A single arginine on the putative damage-inducible protein DinB from Thermoactinomycetaceae met three residues of a 93-residue minibinder. It lay at one end of a helical binding site that also offered histidines, hydrophobic side chains and two glycines. Every structure and binding effect described here was computed, and none was measured.

DinB target: MTKEEYLNDWKRSRAYTRNVMEAMPEDRADFRPADGMMSFREQLLHILYAEEWFLRGILENDWEQRSEFTAENHPDLPSVKAAYPSASERHWKWIEGMEDLEELVKTPLSDQPIPKKTLLRKLVGHEIHHRGQLIVYLRMCGAEPPAYQV

Starting binder: NRRRRLIELLERFLDFLESGDDDEEEGLEAFFAMSKFLDNDGGEEFLYEFFDDDEVIEFYEHYEFLANYPSLPPEFKRQVESFLRRMLRRLRR

Predicted complex (target, then binder):
Amino acid sequence: MTKEEYLNDWKRSRAYTRNVMEAMPEDRADFRPADGMMSFREQLLHILYAEEWFLRGILENDWEQRSEFTAENHPDLPSVKAAYPSASERHWKWIEGMEDLEELVKTPLSDQPIPKKTLLRKLVGHEIHHRGQLIVYLRMCGAEPPAYQV
Amino acid sequence: NRRRRLIELLERFLDFLESGDDDEEEGLEAFFAMSKFLDNDGGEEFLYEFFDDDEVIEFYEHYEFLANYPSLPPEFKRQVESFLRRMLRRLRR
Repeated sequence: MTKEEYLNDWKRSRAYTRNVMEAMPEDRADFRPADGMMSFREQLLHILYAEEWFLRGILENDWEQRSEFTAENHPDLPSVKAAYPSASERHWKWIEGMEDLEELVKTPLSDQPIPKKTLLRKLVGHEIHHRGQLIVYLRMCGAEPPAYQV
Repeated sequence: NRRRRLIELLERFLDFLESGDDDEEEGLEAFFAMSKFLDNDGGEEFLYEFFDDDEVIEFYEHYEFLANYPSLPPEFKRQVESFLRRMLRRLRR
């Protein structure tokens, strides 16, 4: 997969996530299916938090950083919706600016250094995973999920 | 142990699909059980340990199909069933 192919897939995936986000009634944003599971709002923030963590880890070799994408900083669905465009544009630019995707990176995710492209692939899977849960949250709340993106 | 749990969860999805996928409550419960395993019980880590990255992405795409389609069209149902059986064969070796 080339960087261009990856960025196209990433854009499509993010657009689908934002459509899922828009389908939740604002008064249901704190729904969670069970104690110990993230709420809808927390899941959306986690997608951004994990993405920033991966990307800054790759680019800055700093796996100890904390990001702004917390429930305290984004206390309602409108604040999460407001965060998504700028965060997504920033992350897209970071990926676009990456060089040498075959370069090995030390990471707490593996005992051995692994290629940047491997970490970027794990990040795609991470969003798809959590978006699948968000779709189920919509159905449990009686909301209509957006059309599946083929 | 995580291997056994994943086998059980995949079998639950197959049972749901083979029963005609019309028990929406069971479909949601099967999905929820898998979600809990992946997020809280080391399931995601195990997927990446056992399968390569492309296989894990394929898993999440089919998982997302199940999230969207509690009553899958016949062609999607066969595709997901085939995929789940393929995963089970790998896990049972």

The arginine, R139, was approached by binder E24, A67 and P70. The binder's second helix covered target M37, Q133 and V136, while its fourth ran from target R121 to I135. Each mutant was built on the incumbent, the best design so far, and compared with it.

The first mutant, Y60F with P70E, was predicted to be helpful and became the incumbent. In the fourth helix, F60 kept the tyrosine's contacts with target G125, I128 and H129, so the hydroxyl seemed unnecessary on this largely nonpolar patch. In the following loop, E70 only grazed target R139, where proline had rested against it. Neither mutation could be credited alone.

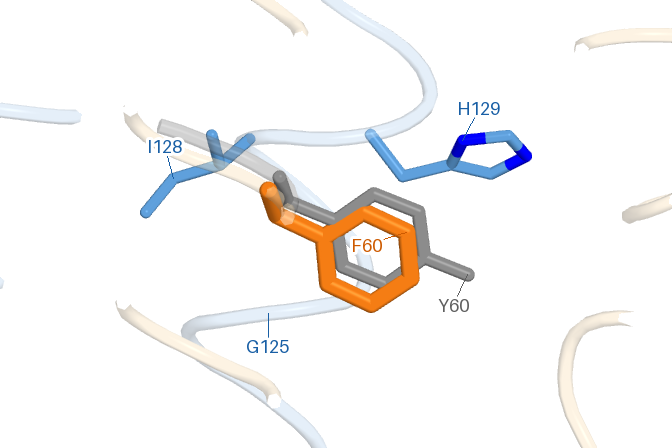
Binder Y60F beside target G125, I128 and H129, with the old side chain gray, the new one orange and the target's residues blue. Each close-up shows one of several predicted models, with close polar atoms joined by dashes; the text counts only contacts that most of the models share.

E24M with L28M, both in the second helix, was predicted to be harmless but no improvement, and was not kept. M24 gave up a salt bridge to target R139, whereas M28 settled against target V136, R139 and M140, which leucine had hardly reached. Better packing may have offset the lost charge pair.

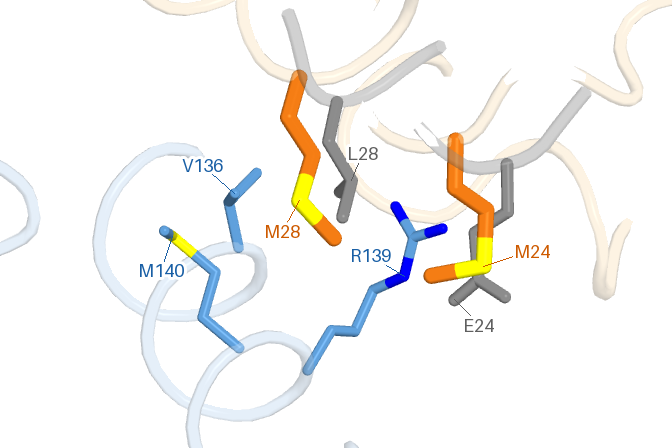
Binder L28M and E24M near target V136, R139 and M140.

Pairing Y48E with N68V was predicted to be very harmful. In the third helix, glutamate nearly lost the contact that tyrosine had made with target K122, despite its complementary charge. Loop residue 68 left target R139 and P145 for I135 and Y148, and binder F31 lost contact with target G132 and Q133. Either mutation might have been responsible.

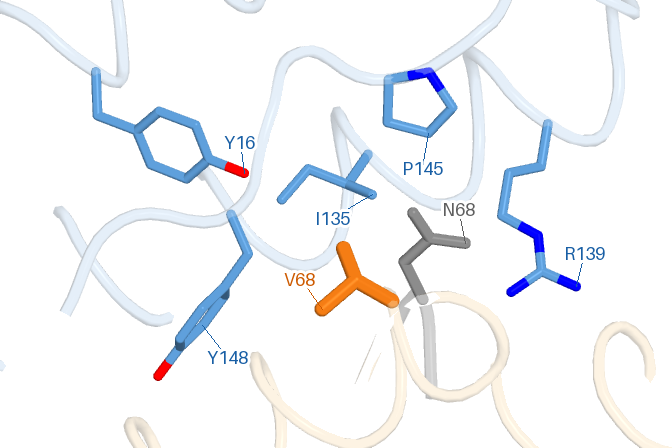
Binder N68V among target Y16, I135, R139, P145 and Y148.

Y48V with F60Y was also predicted to be strongly harmful. The short valine scarcely reached target K122, while the restored Y60 touched the same three residues as phenylalanine. Losing the ring at 48, returning a hydroxyl to a nonpolar patch, or both could explain the result.

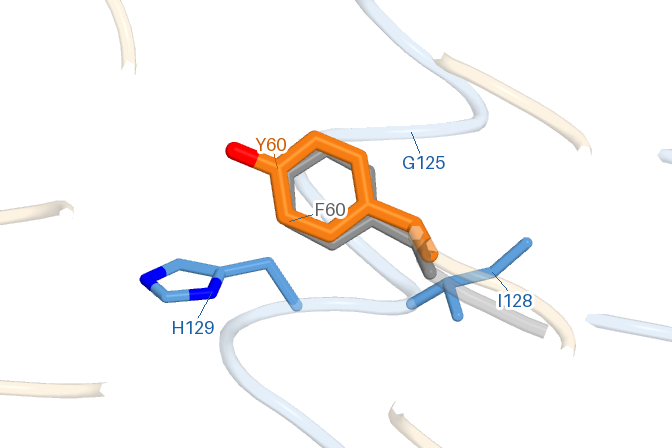
Binder F60Y against target G125, I128 and H129.

The prediction for I57A with N68G was again very harmful. Alanine in the fourth helix lost isoleucine's contact with target V124 and only brushed R121. Glycine lost target P145 and most of the contact with R139. Both mutations removed side-chain surface, and glycine may also have loosened the loop.

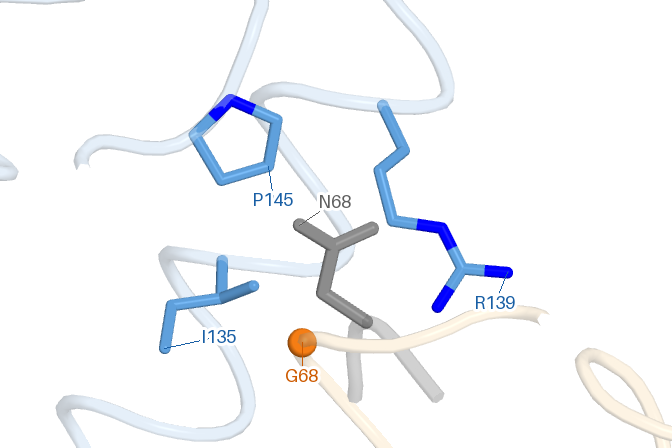
Binder N68G near target I135, R139 and P145.

F31H with I57V was predicted to be very helpful, and this mutant became the incumbent. In the second helix, H31 retained target V136 but lost phenylalanine's contacts with G132 and Q133. V57 moved from target V124 to R121. Elsewhere, binder D53, E61 and Y63 gained contacts with target K122, I128 and H129, respectively. The smaller side chains may have let the fourth helix seat better, although their own contacts did not explain so large a gain.

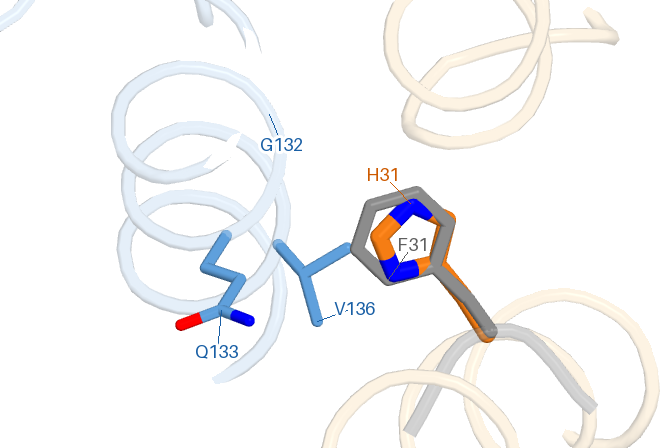
Binder F31H beside target G132, Q133 and V136.

Combining N1G with N68V was predicted to be severely harmful. Residue 1 had no lasting contact with the target in either form, which pointed to position 68. In the incumbent, N68 now hydrogen-bonded to target R139. Valine, which has no polar side-chain group, lay against I135 and Y148 instead. Binder Y63 also lost target H129 and its hydrogen bond to Q133, suggesting that the disturbance spread along the helix.

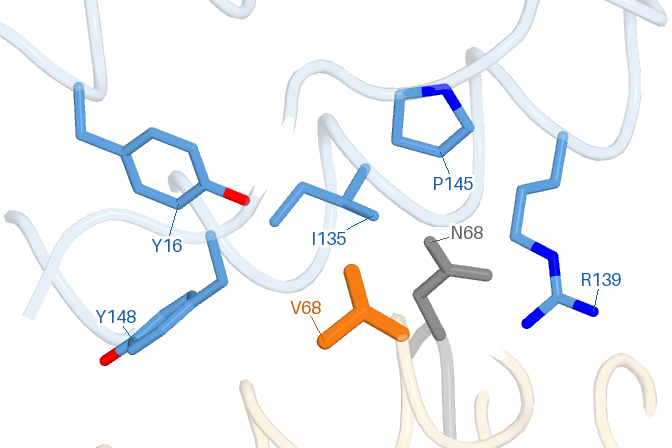
Binder N68V with target Y16, I135, R139, P145 and Y148.

F60H with N68L was likewise predicted to be very harmful. H60 kept the contacts with target G125, I128 and H129 but brought polar atoms to that patch. Leucine behaved like valine, exchanging the hydrogen bond to target R139 for contacts with I135 and Y148. Since this could account for the loss, the histidine's effect remained uncertain.

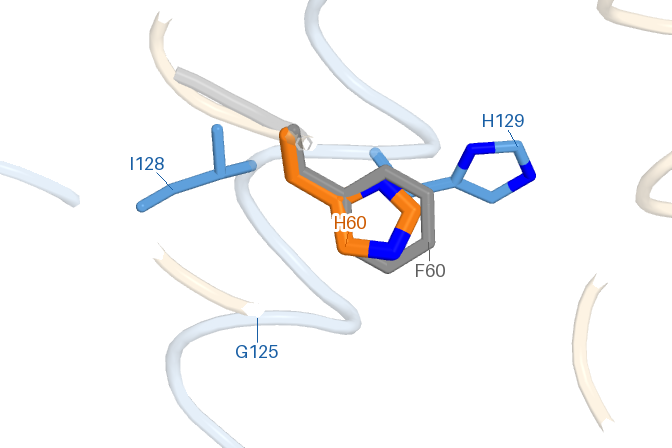
Binder F60H against target G125, I128 and H129.

A strongly harmful effect was predicted for E61Q with N68V. In the fourth helix, glutamine preserved glutamate's contact with target I128. V68 touched target I135 but lost R139, and binder Y63 again lost its hydrogen bond to target Q133, making the valine the likelier cause.

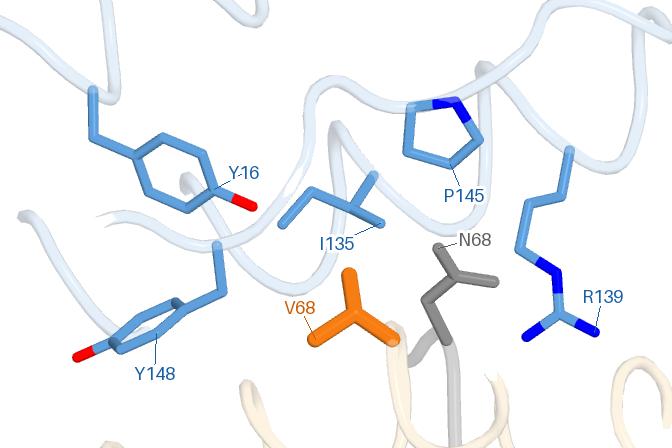
Binder N68V in the region of target Y16, I135, R139, P145 and Y148.

Y48W with N68V was predicted to be very harmful as well. Tryptophan maintained the aromatic contact with target K122, although binder D53 lost its own. Valine once more traded target R139 for I135 and Y148. The recurrence with different partner mutations suggested that hydrophobic contact here was a poor substitute for asparagine's interaction with the arginine.

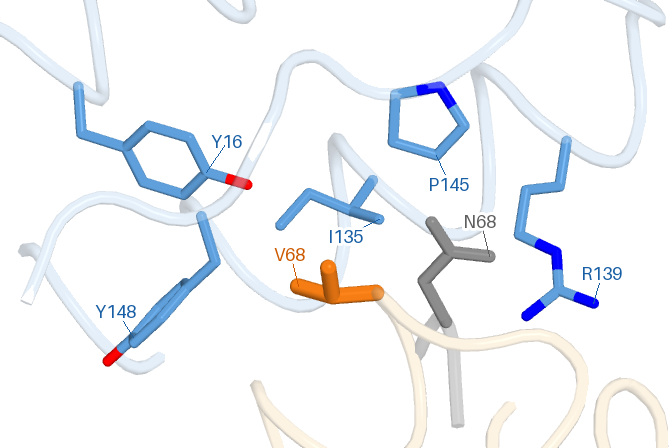
Binder N68V surrounded by target Y16, I135, R139, P145 and Y148.

F32I with F60M was predicted to be helpful, and both were carried into a new incumbent. In the second helix, I32 kept phenylalanine's contacts with target P33, M37 and M140 and added V136, while neighboring H31 reached target Q133. M60 still covered target G125, I128 and H129, so an aromatic ring was not required there. Branched or flexible aliphatic chains may have fitted these surfaces more closely, but their contributions were not separated.

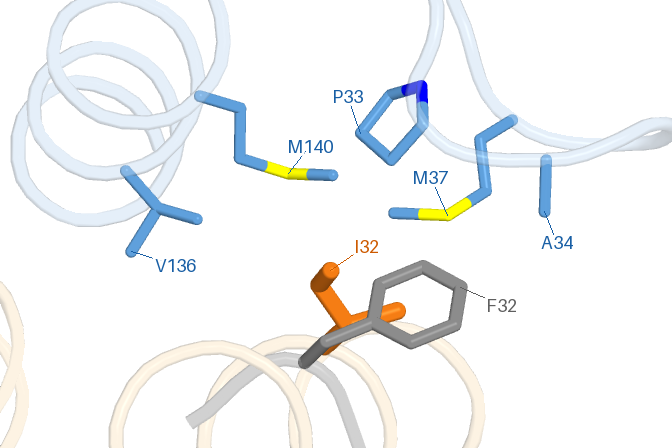
Binder F32I among target P33, A34, M37, V136 and M140.

The mutant carrying I32V and E70R was predicted to be harmless, with no gain, and the incumbent stayed. The shorter valine lost target V136 but held P33, M37 and M140. R70 made no stable contact, whereas E70 had by now formed a salt bridge with target R139. Binder N68 also lost its hydrogen bond to R139 while gaining P145, so that bond alone could not explain the sensitivity of position 68.

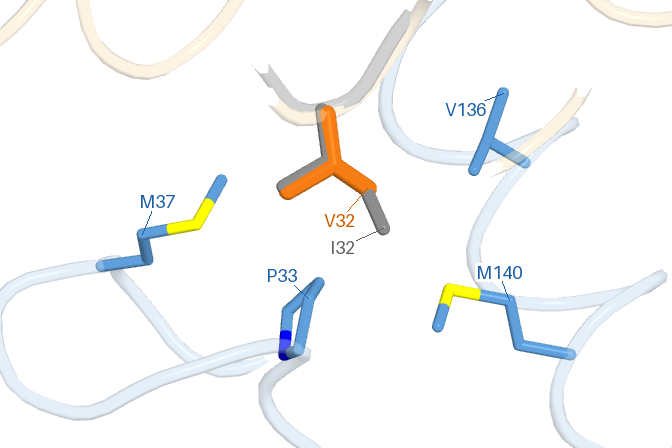
Binder I32V beside target P33, M37, V136 and M140.

E64S with A67D, both in the fourth helix, was predicted to be highly harmful. E64 had formed a salt bridge with target R131 and lain against Y16, I128, G132 and I135; serine retained only G132. D67 kept the backbone hydrogen bond to target R139 but lost alanine's contacts with G132 and I135, a surface probably ill suited to a charge. The salt bridges from binder E24 and E70 to R139 also disappeared.

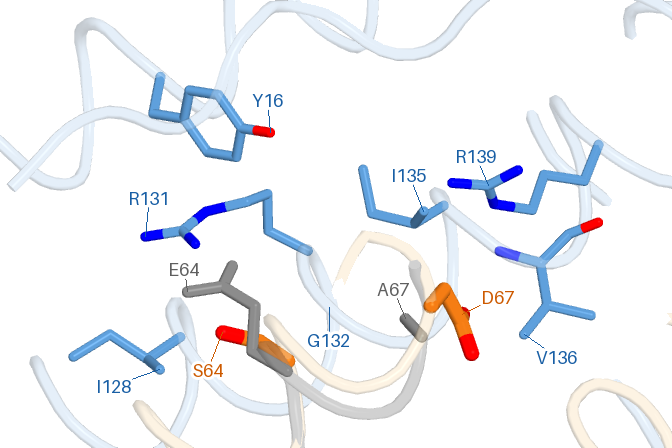
Binder E64S and A67D near target Y16, I128, R131, G132, I135, V136 and R139.

For E64I with F76W, the predicted effect was very harmful. Isoleucine touched target I128, R131, G132 and I135 but lost Y16 and could not form the salt bridge. In the fifth helix, W76 kept phenylalanine's contacts with target Y148 and V150. The missing carboxylate was a plausible cause, although the bulkier ring could have contributed.

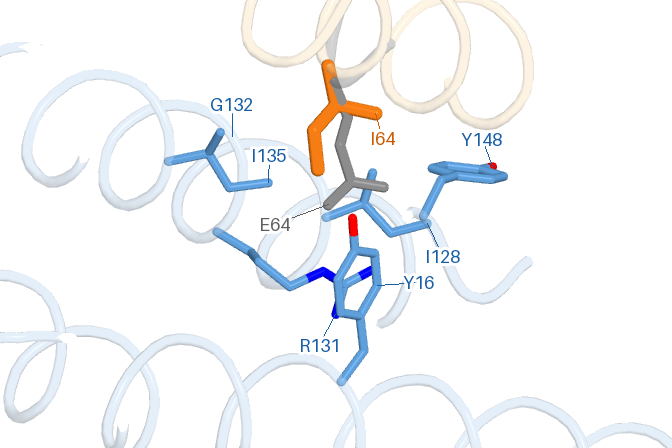
Binder E64I among target Y16, I128, R131, G132, I135 and Y148.

E64A with A67F was predicted to be strongly harmful. A64 lost the salt bridge and only skimmed target I128, G132 and I135. F67 kept the backbone hydrogen bond to target R139 but lay against V136, perhaps because the ring could not fit where alanine had met G132 and I135.

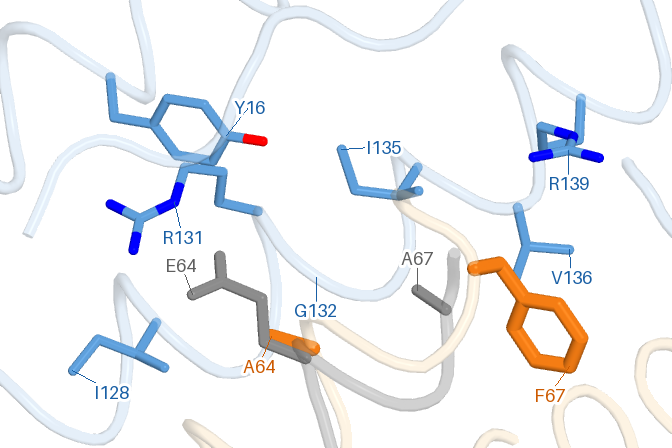
Binder E64A and A67F beside target Y16, I128, R131, G132, I135, V136 and R139.

The best design overall carried F31H, F32I, I57V, Y60M and P70E. It was predicted to be a large improvement on the start, with a confidently modelled interface.

Final binder: NRRRRLIELLERFLDFLESGDDDEEEGLEAHIAMSKFLDNDGGEEFLYEFFDDDEVVEFMEHYEFLANYESLPPEFKRQVESFLRRMLRRLRR

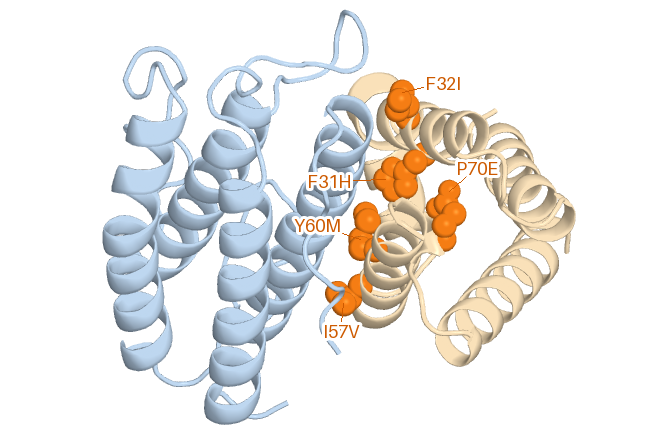
The whole final complex, with the target pale blue, the binder pale orange and the side chains that differ from the start as orange spheres.

The predictions favored a binder with glutamate at 64, paired with target R131, a small alanine at 67 over target G132 and I135, and asparagine at 68 beside target R139. They favored nonpolar side chains at 60, over target G125 and I128, and at 32, against target P33, M37 and M140. Histidine at 31 and valine at 57 were favored together, and tyrosine at 48, against target K122, was never bettered. The salt bridges from 24 and 70 to R139 appeared more dispensable. Although every mutation was tested in a pair, the predictions argued against removing the charge at 64, adding bulk or charge at 67, shortening 48, or placing glycine or a hydrophobic residue at 68.